# Reading a minibinder's interface with an Rhs protein

The target is the type IV secretion protein Rhs, from Pseudomonadota.

Target sequence: MLHPDPIGLAGGLNLYQYAPNPLGWVDPFGLSSCTLGRNMGARTGDGMANHHLIPEELMKDRNFKSIFERLKKIGWDGDGASNGTFLPGSKDLASTMGIPGHWSNHNQYTGEIRNKLSQLASQANRLSDTQLALGVKEIQDWARKRLANNLFRVDPNTGRLL

Starting minibinder sequence: QSMFEIFGEMIEKLNKAKTVAEGIAIRDLAKRKVKDKGGKTDPRLILVDRSFDNLVAMLKFAARQ

A model of the two together, with the target as the first chain:
């Protein structure tokens, strides 16, 4: 995916603050994944995929919309480097690395993140925007650790993150 | 301690690093641990390198605020 203004001044913490899919349906071609990859410093051809720690589906979910609107006001960016990690992008690389792969939907992973976000959302009215962002950071750090240690469920035949 | 556990630990350290210099040290430590264990390149070093790239990206955004 190419952006027409790679050094744009849209409000936020990174140059790719724009959301490419405003309609609330899934991004079947990974357009936000390209933005995330650029923000993370992804390298073409190394076999890695760009993984949103907080999946796009949850950032657009109406049950969490107020959380992410509050975070956006203080510069949090769901396509920013803080919301990304690299995962193997193929069965062979996932098997070799021993961590979950990313090349399709991961609904069980998303469900686990949804549970964490729901717990945070129940407290959100008692939290400042900065405390809310810290709560999201704790979920992101938790997810990074579990991914790196292969503690999420994967397809036993392919190693794809479920 | 397995190589899998070693890499998980290195990735956790990279996620907590606060300077590029700390990130370099962690990346280099991971490469040394691979050599010490078998003297061969481990493909999980790709993940360490990409996590280091992500650290640098995060630090650049933090410095611009």
């Amino acid at each position: 995916m190419l952006h027409p203004d790679p050094i744009g001044l849209a409000g936020g913490l990174n140059l790719y603050q724009y959301a490419p899919n405003p309609l609330g349906w899934v991004d079947p071609f990974g357009l936000s994944s390209c933005t995330l990859g650029r923000n993370m410093g992804a390298r073409t051809g190394d076999g890695m995929a760009n993984h949103h720690l907080i999946p796009e589906e949850l950032m657009k979910d109406r049950n969490f919309k107020s959380i992410f609107e509050r975070l956006k006001k203080i510069g949090w960016d769901g396509d920013g480097a803080s919301n990304g990690t690299f995962l193997p992008g193929s069965k062979d690389l996932a098997s070799t690395m021993g961590i979950p792969g990313h090349w399709s939907n991961h609904n069980q992973y998303t469900g686990e993140i949804r549970n964490k976000l729901s717990q945070l959302a129940s407290q959100a009215n008692r939290l400042s925007d900065t405390q809310l962002a810290l709560g999201v950071k704790e979920i992101q750090d938790w997810a990074r650790k579990r991914l790196a240690n292969n503690l999420f469920r994967v397809d036993p035949n392919t190693g794809r993150l479920l | 301690q397995s190589m899998f556990e070693i890499f998980g630990e290195m990735i956790e350290k990279l996620n907590k690093a606060k300077t590029v210099a700390e990130g370099i040290a962690i990346r280099d430590l991971a490469k040394r641990k691979v050599k010490d264990k078998g003297g061969k390149t481990d493909p999980r070093l790709i993940l360490v390198d990409r996590s280091f790239d992500n650290l640098v990206a995060m630090l650049k955004f933090a410095a611009r605020q």

Every structure and binding outcome described here is computed, and none has been measured.

## Contacts on helices 1 and 3

The binder's F4 rests against the target's G98, N149 and N150, while its N54 touches target M40 and hydrogen-bonds to the G84 backbone. Is predicted binding preserved with F4N and N54Q? Yes, essentially preserved, and the starting design remains the parent sequence. N4 keeps only target N149, adding a backbone hydrogen bond, and Q54 bonds to the target backbone at M40, A81 and G84. The new polar contacts may offset the lost aromatic packing.

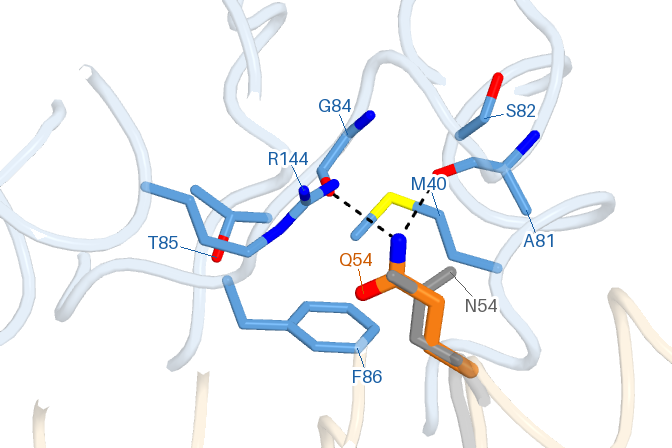
N54Q, with the old side chain in gray, the new one in orange, and target residues including M40, A81 and G84 in blue. Dashes in these pictures mark polar contacts in a single prediction; the text follows the consensus of the predictions, so the two can differ.

Binder G8 grazes the target's A148 and N149. Binder R50 lies against target R43 and F86 and forms a salt bridge with D46. True or false: G8E with R50N is predicted to favor binding. False; it strongly disfavors it. The modelled binder finds no reliable placement. Losing the salt bridge and crowding the space at position 8 are both plausible causes.

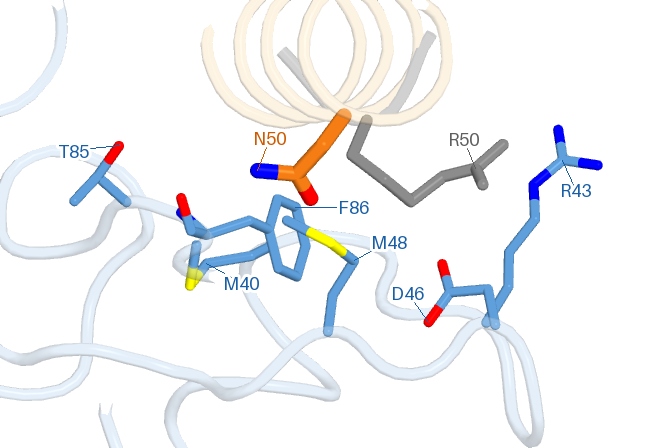
R50N laid onto the parent's pose, near target R43, D46 and F86.

## The C-terminal stretch of helix 3

Binder M58 sits against the target's A81 and S82, whereas binder F61 has no consistent partner. What is the expected affinity change for M58L with F61I? A decrease. No dependable pose emerges, so the contacts cannot tell us which change is responsible.

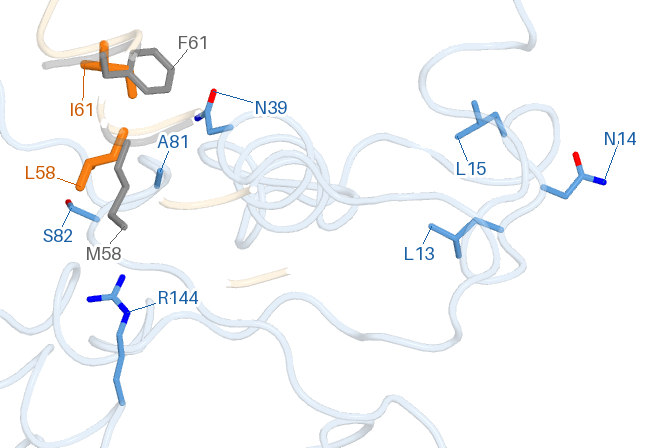
M58L and F61I, with target N39, A81, S82 and R144.

The binder's small A57 touches target M40. Is predicted binding preserved in the A57Y variant? No, it's reduced. The binder's placement becomes uncertain, perhaps because a large, rigid ring is hard to fit where a methyl group already reaches the target.

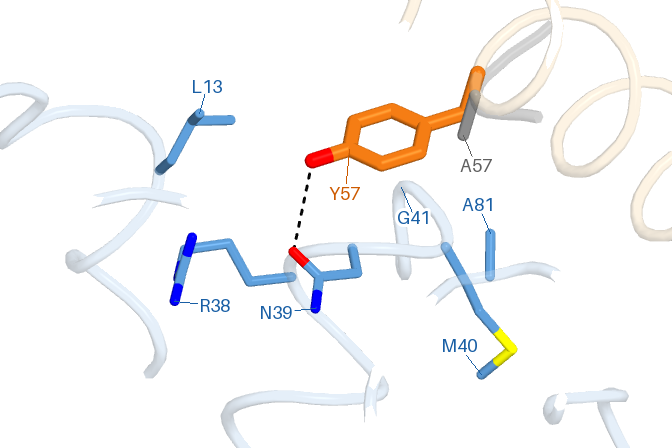
A57Y beside target N39, M40 and G41.

F61E puts an acid in place of the binder phenylalanine that lacks a steady contact. True or false: relative to the parent sequence, this is predicted to favor binding. True, and by a wide margin, so F61E is carried forward.

E61 lies against target G80 and hydrogen-bonds to the backbone of A81 and S82, as well as to the S82 side chain. A carboxylate can accept hydrogen bonds from backbone NH groups and a serine hydroxyl, which probably suits this loop much better than a phenyl ring does. Elsewhere, binder N54 and M58 pick up target R144, and binder L47 trades target F86 for I99.

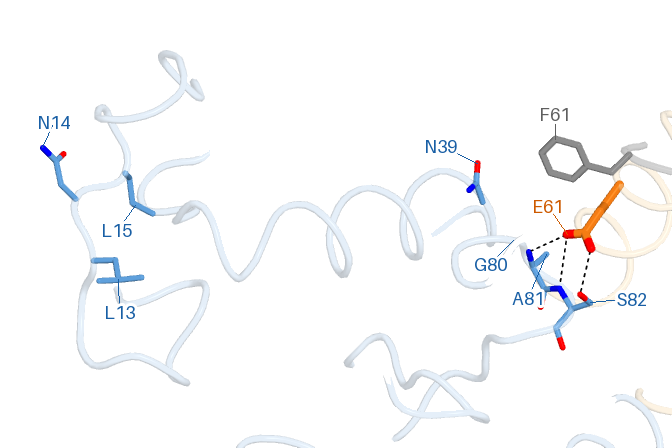
F61E with target G80, A81 and S82.

## The polar middle of helix 3

R50W replaces the binder arginine that pairs with target D46 and leans on R43 and F86. What is the expected affinity change? A large decrease, with no well-defined pose. Tryptophan offers plenty of packing surface but no charge, which suggests that the salt bridge matters. Arginine seems to suit this site even with the target's positive R43 close by.

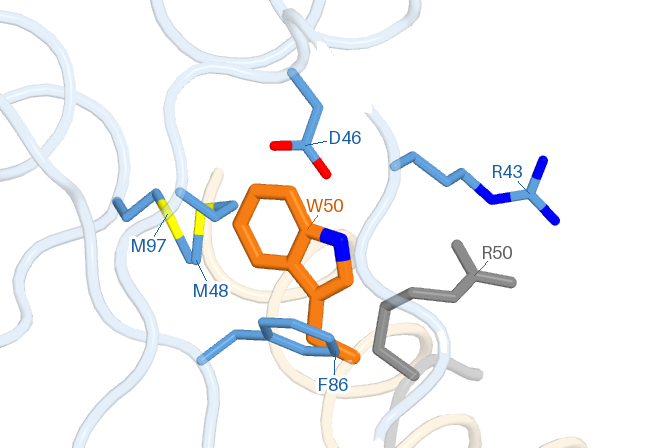
R50W among target R43, D46, M48 and F86.

In the current parent sequence, N54 touches the target's M40 and F86 and hydrogen-bonds to its R144 and A81 backbone. Is predicted binding preserved with N54Q alone? No, it's reduced. Q54 exchanges those contacts for a bond to the target's G84 backbone, and binder N15 loses target R144. The longer amide may fit this arrangement poorly. The same change appeared in a neutral variant earlier, but alongside F4N and without E61, so context probably matters.

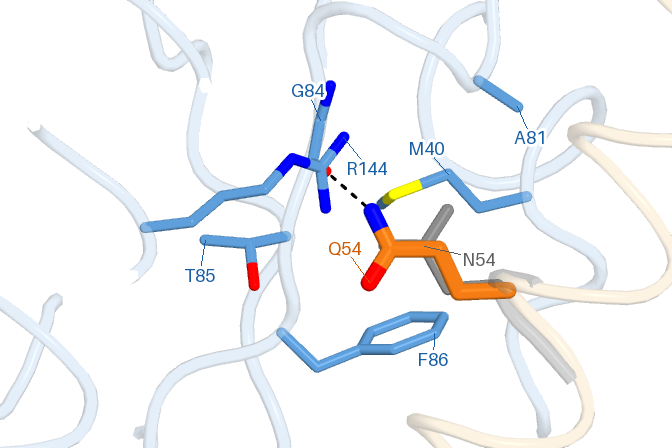
N54Q with target M40, A81, G84 and R144.

Binder D53 forms a salt bridge with target R43. True or false: D53A is predicted to favor binding. False; it disfavors it. A53 only brushes target M40. Binder R50 gains a bond to the target's G41 backbone, but binder E12 and N15 lose their packing against target K145 and R144, respectively. The acid probably helps both by pairing with target R43 and by easing that residue's repulsion of binder R50.

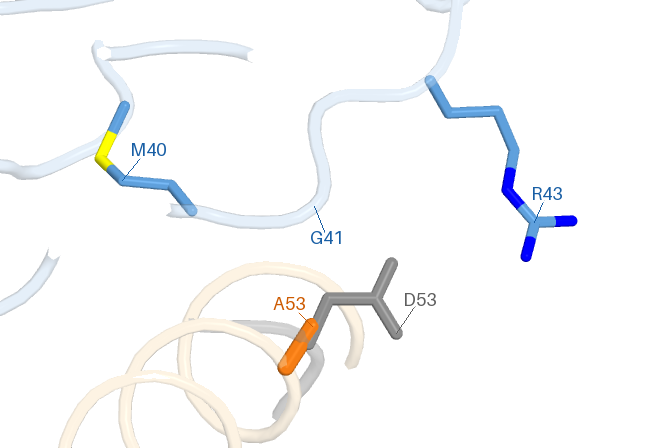
D53A near target M40, G41 and R43.

## Helix 1 and the N-terminal stretch of helix 3

Binder F7 makes no lasting target contact, while binder L47 rests on the target's M97 and I99. What is the expected affinity change for F7L with L47Y? A large increase, and both changes join F61E in the parent sequence.

L7 now reaches target I99, and Y47 spans target M97, I99 and A148. Binder I11 adds packing against target R144 and K145, and binder N15 bonds to the target's D141 backbone. Some contacts go, including those of binder N15 and N54 with target R144. The pair plausibly covers the hydrophobic patch more fully, though neither change can be credited alone.

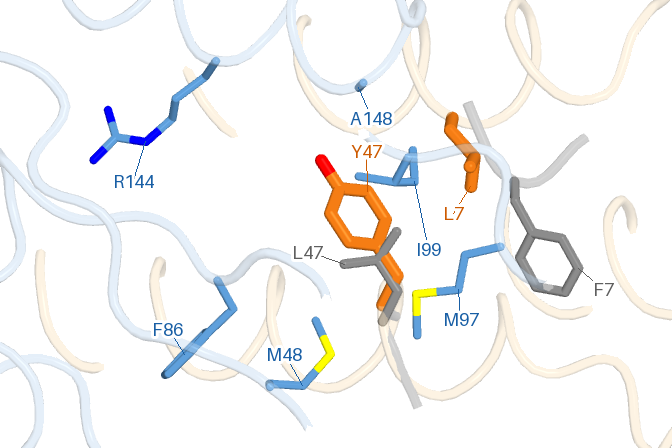
L47Y and F7L, with target M97, I99 and A148.

Binder E12 lies against target K145 in a salt bridge. Is predicted binding preserved in the E12D variant? Yes, essentially preserved, and the parent keeps E12. The shorter acid makes the same contacts, probably because the flexible lysine can adjust to its reach.

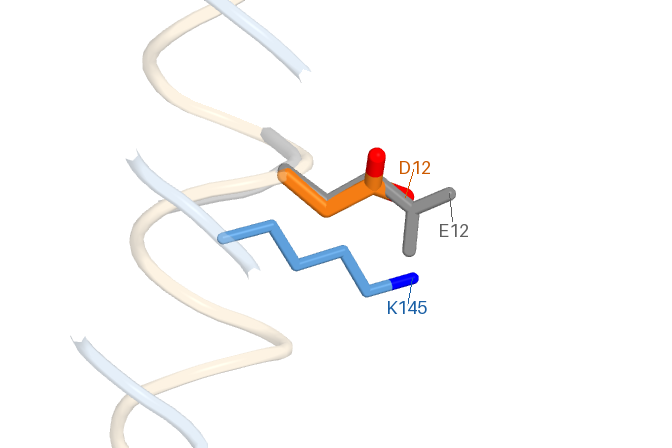
E12D beside target K145.

E12Y removes the charge that pairs with target K145. True or false: this is predicted to favor binding. False; binding is about the same, and the change is not kept. Y12 still lies against the lysine, without a salt bridge. Either that bridge contributes little or the ring's packing makes up for it.

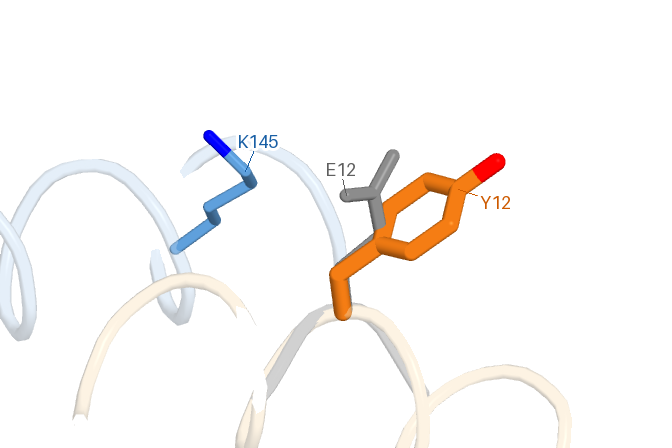
E12Y beside target K145.

Binder G8 now skims the target's K145, A148 and N149, and binder P43 touches target T96. What is the expected affinity change for G8N with P43I? A large decrease. I43 spreads across target L93, T96 and M97, and N8 meets target K145. However, binder F4, L7 and I11 lose target N150, I99 and K145, respectively. A side chain at position 8 may wedge helix 1 away, although replacing the proline could also contribute.

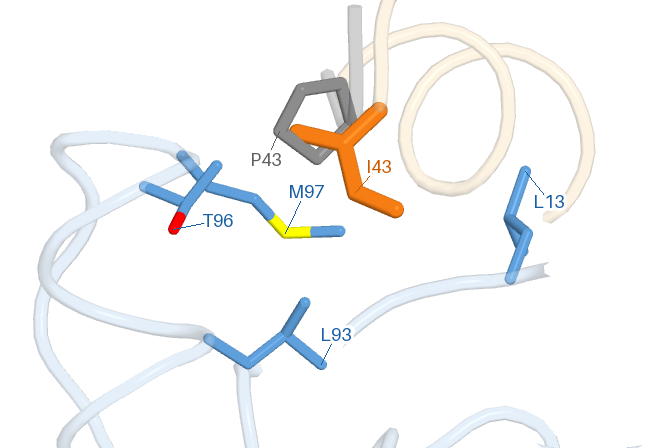
P43I with target L93, T96 and M97.

Binder F4 contacts target G98, N149 and N150, and binder M58 contacts target A81, S82 and R144. Is predicted binding preserved with F4Y and M58F? Yes, essentially preserved, so the parent stands. Y4 keeps its packing and adds hydrogen bonds to the target's N150 and G98 backbone. F58 holds only target S82, while binder E61 gains packing on target A81. The gains and losses may cancel.

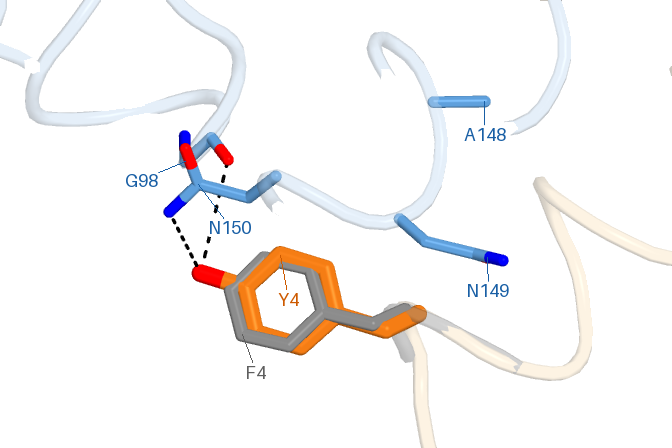
F4Y with target G98, N149 and N150.

## Around the target's M40 and A81

Binder N54 touches target M40 and bonds to the A81 backbone, one helical turn from binder M58 on target A81, S82 and R144. True or false: N54T with M58Q is predicted to favor binding. False; it strongly disfavors it. T54 makes only glancing contacts, and Q58 keeps target A81 and S82 but loses R144. Threonine may be too short to replace asparagine's contacts, and a more polar residue at 58 may add to the cost.

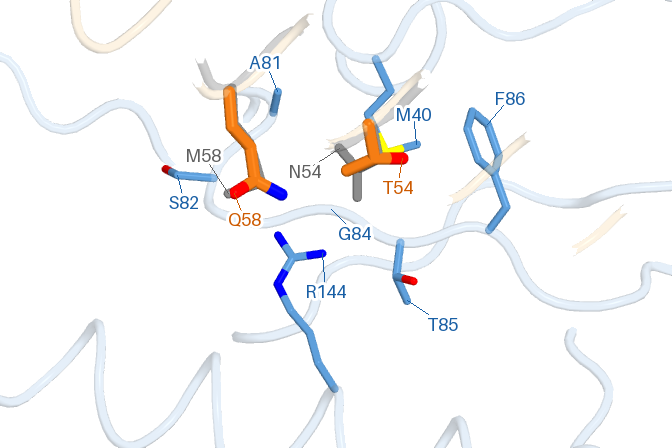
N54T and M58Q, with target M40, A81, S82 and R144.

G8A adds a methyl group where the binder skims target K145, A148 and N149, and N54Y puts a ring where it meets target M40 and A81. What is the expected affinity change for the pair? A large decrease. A8 makes only faint contact, and Y54 leaves its old partners for target R144. Binder F4 loses target N149, and binder I11 and E12 lose packing on target K145. Helix 1 also loosened in the G8N variant, hinting at crowding at position 8, but the tyrosine may share the blame.

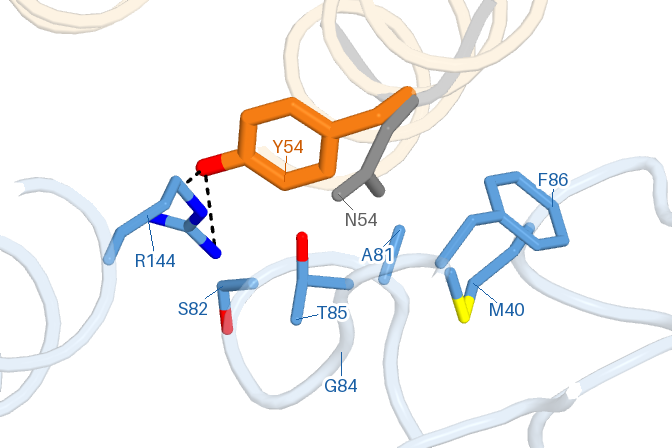
N54Y among target M40, A81, F86 and R144.

A57Q lengthens the binder side chain that touches target M40. Is predicted binding preserved? Yes, essentially preserved, and A57 stays in the parent. Q57 reaches target N39 as well as M40, and binder E61 and Q65 gain bonds to the target backbone at S82 and G75. These additions bring no clear benefit, for reasons the contacts don't reveal.

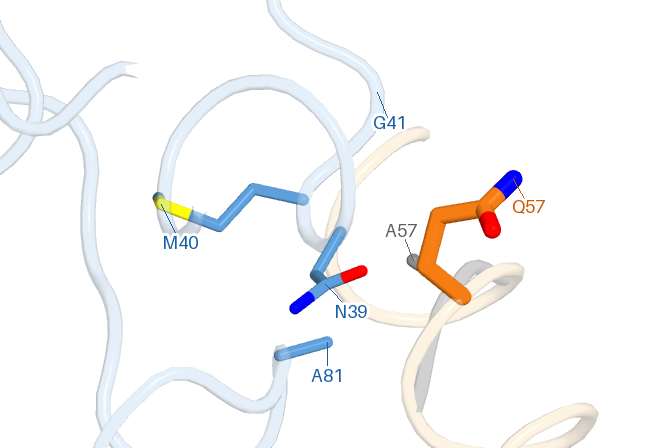
A57Q beside target N39 and M40.

Binder R50 pairs with target D46, and binder E61 engages the target's G80, A81 and S82. True or false: R50E with E61V is predicted to favor binding. False; it strongly disfavors it, leaving no trustworthy pose. E50 would face a like charge in target D46, and valine's side chain cannot hydrogen-bond to the loop, so both changes probably hurt.

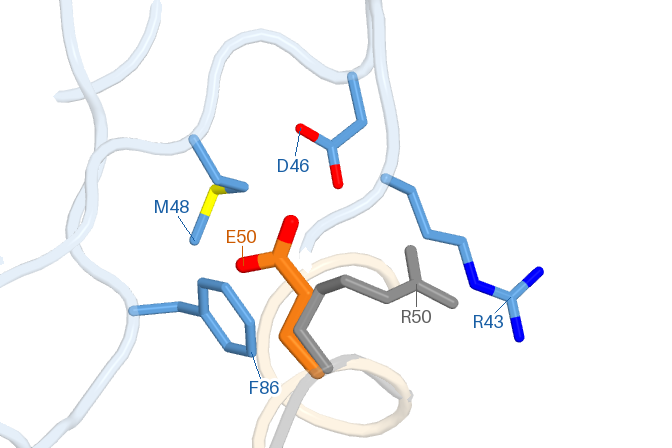
R50E laid onto the parent's pose, near target R43, D46 and F86.

Binder N15 hydrogen-bonds with the target's K137 and D141, while binder N54 contacts target M40 and A81. What is the expected affinity change for N15D with N54I? None to speak of, and neither change is kept. D15 forms a salt bridge with target R144 but sits near the negative D141. I54 lies against target M40, T85 and F86, while binder L7 and M58 lose target I99 and R144, respectively. Hydrophobic packing may stand in for the hydrogen bond at 54, or the new salt bridge may mask a loss.

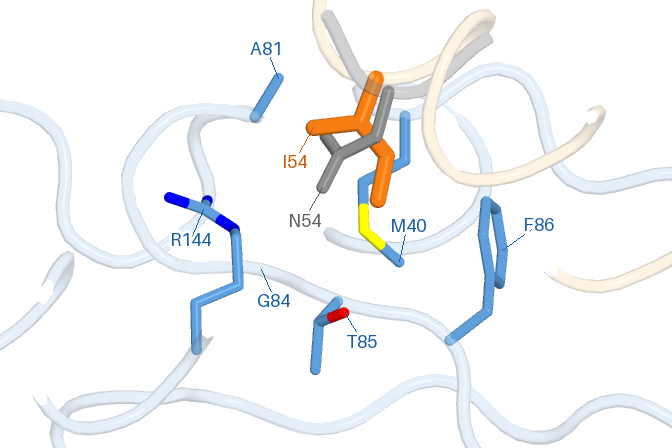
N54I with target M40, T85 and F86.

A57M offers target M40 a long hydrophobic partner in place of alanine. Is predicted binding preserved? Yes, essentially preserved, and the parent is unchanged. Like glutamine, M57 touches target N39 and M40. Flexible side chains seem able to adapt here more readily than tyrosine, though that was tried in an earlier parent.

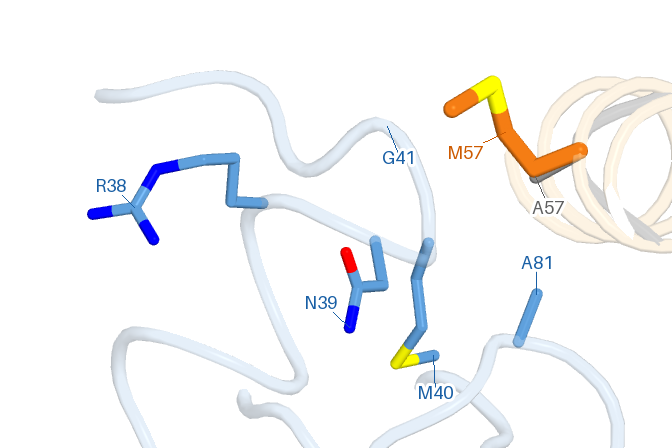
A57M beside target N39 and M40.

## The interface as a whole

The best-ranked design carries F7L, L47Y and F61E. It is predicted to bind far better than the start, with a confidently modelled interface.

Its sequence: QSMFEILGEMIEKLNKAKTVAEGIAIRDLAKRKVKDKGGKTDPRLIYVDRSFDNLVAMLKEAARQ

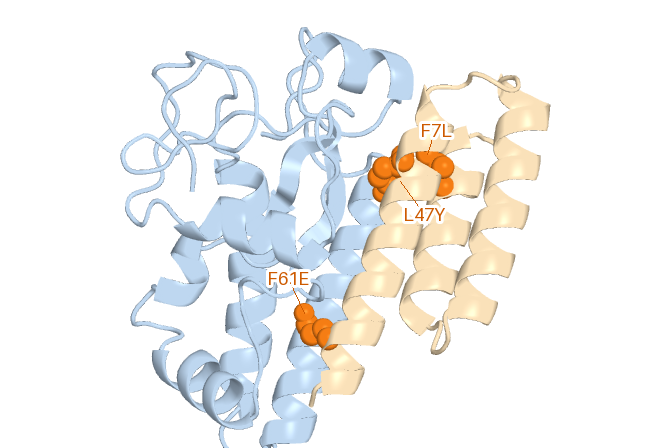
The whole complex, with the target in pale blue, the binder in pale orange, and the F7L, L47Y and F61E side chains as orange spheres.

The predictions favor a binder with well-matched polar groups along helix 3. It needs glutamate at 61 for the target's G80–S82 loop, arginine at 50 for target D46, and aspartate at 53 for target R43. Each is supported by a variant that changes only that position. The predictions also favor binder L7 and Y47 together over the target's M97, I99 and A148, with binder F4 and I11 extending the packing.

Asparagine is the safest choice at binder position 54, although isoleucine is tolerated alongside N15D. Likewise, methionine suits 58, with phenylalanine tolerated alongside F4Y. There is more freedom at 12, which accepts either acid or tyrosine, and at 57, which accepts alanine, glutamine or methionine.

The predictions argue against removing the binder's charges at 50, 53 or 61, and against tyrosine at 57. Threonine or tyrosine at 54 is also suspect, as is replacing the glycine at 8. Every variant with one of those changes at 54 or 8 fares far worse, though each also carries a second change.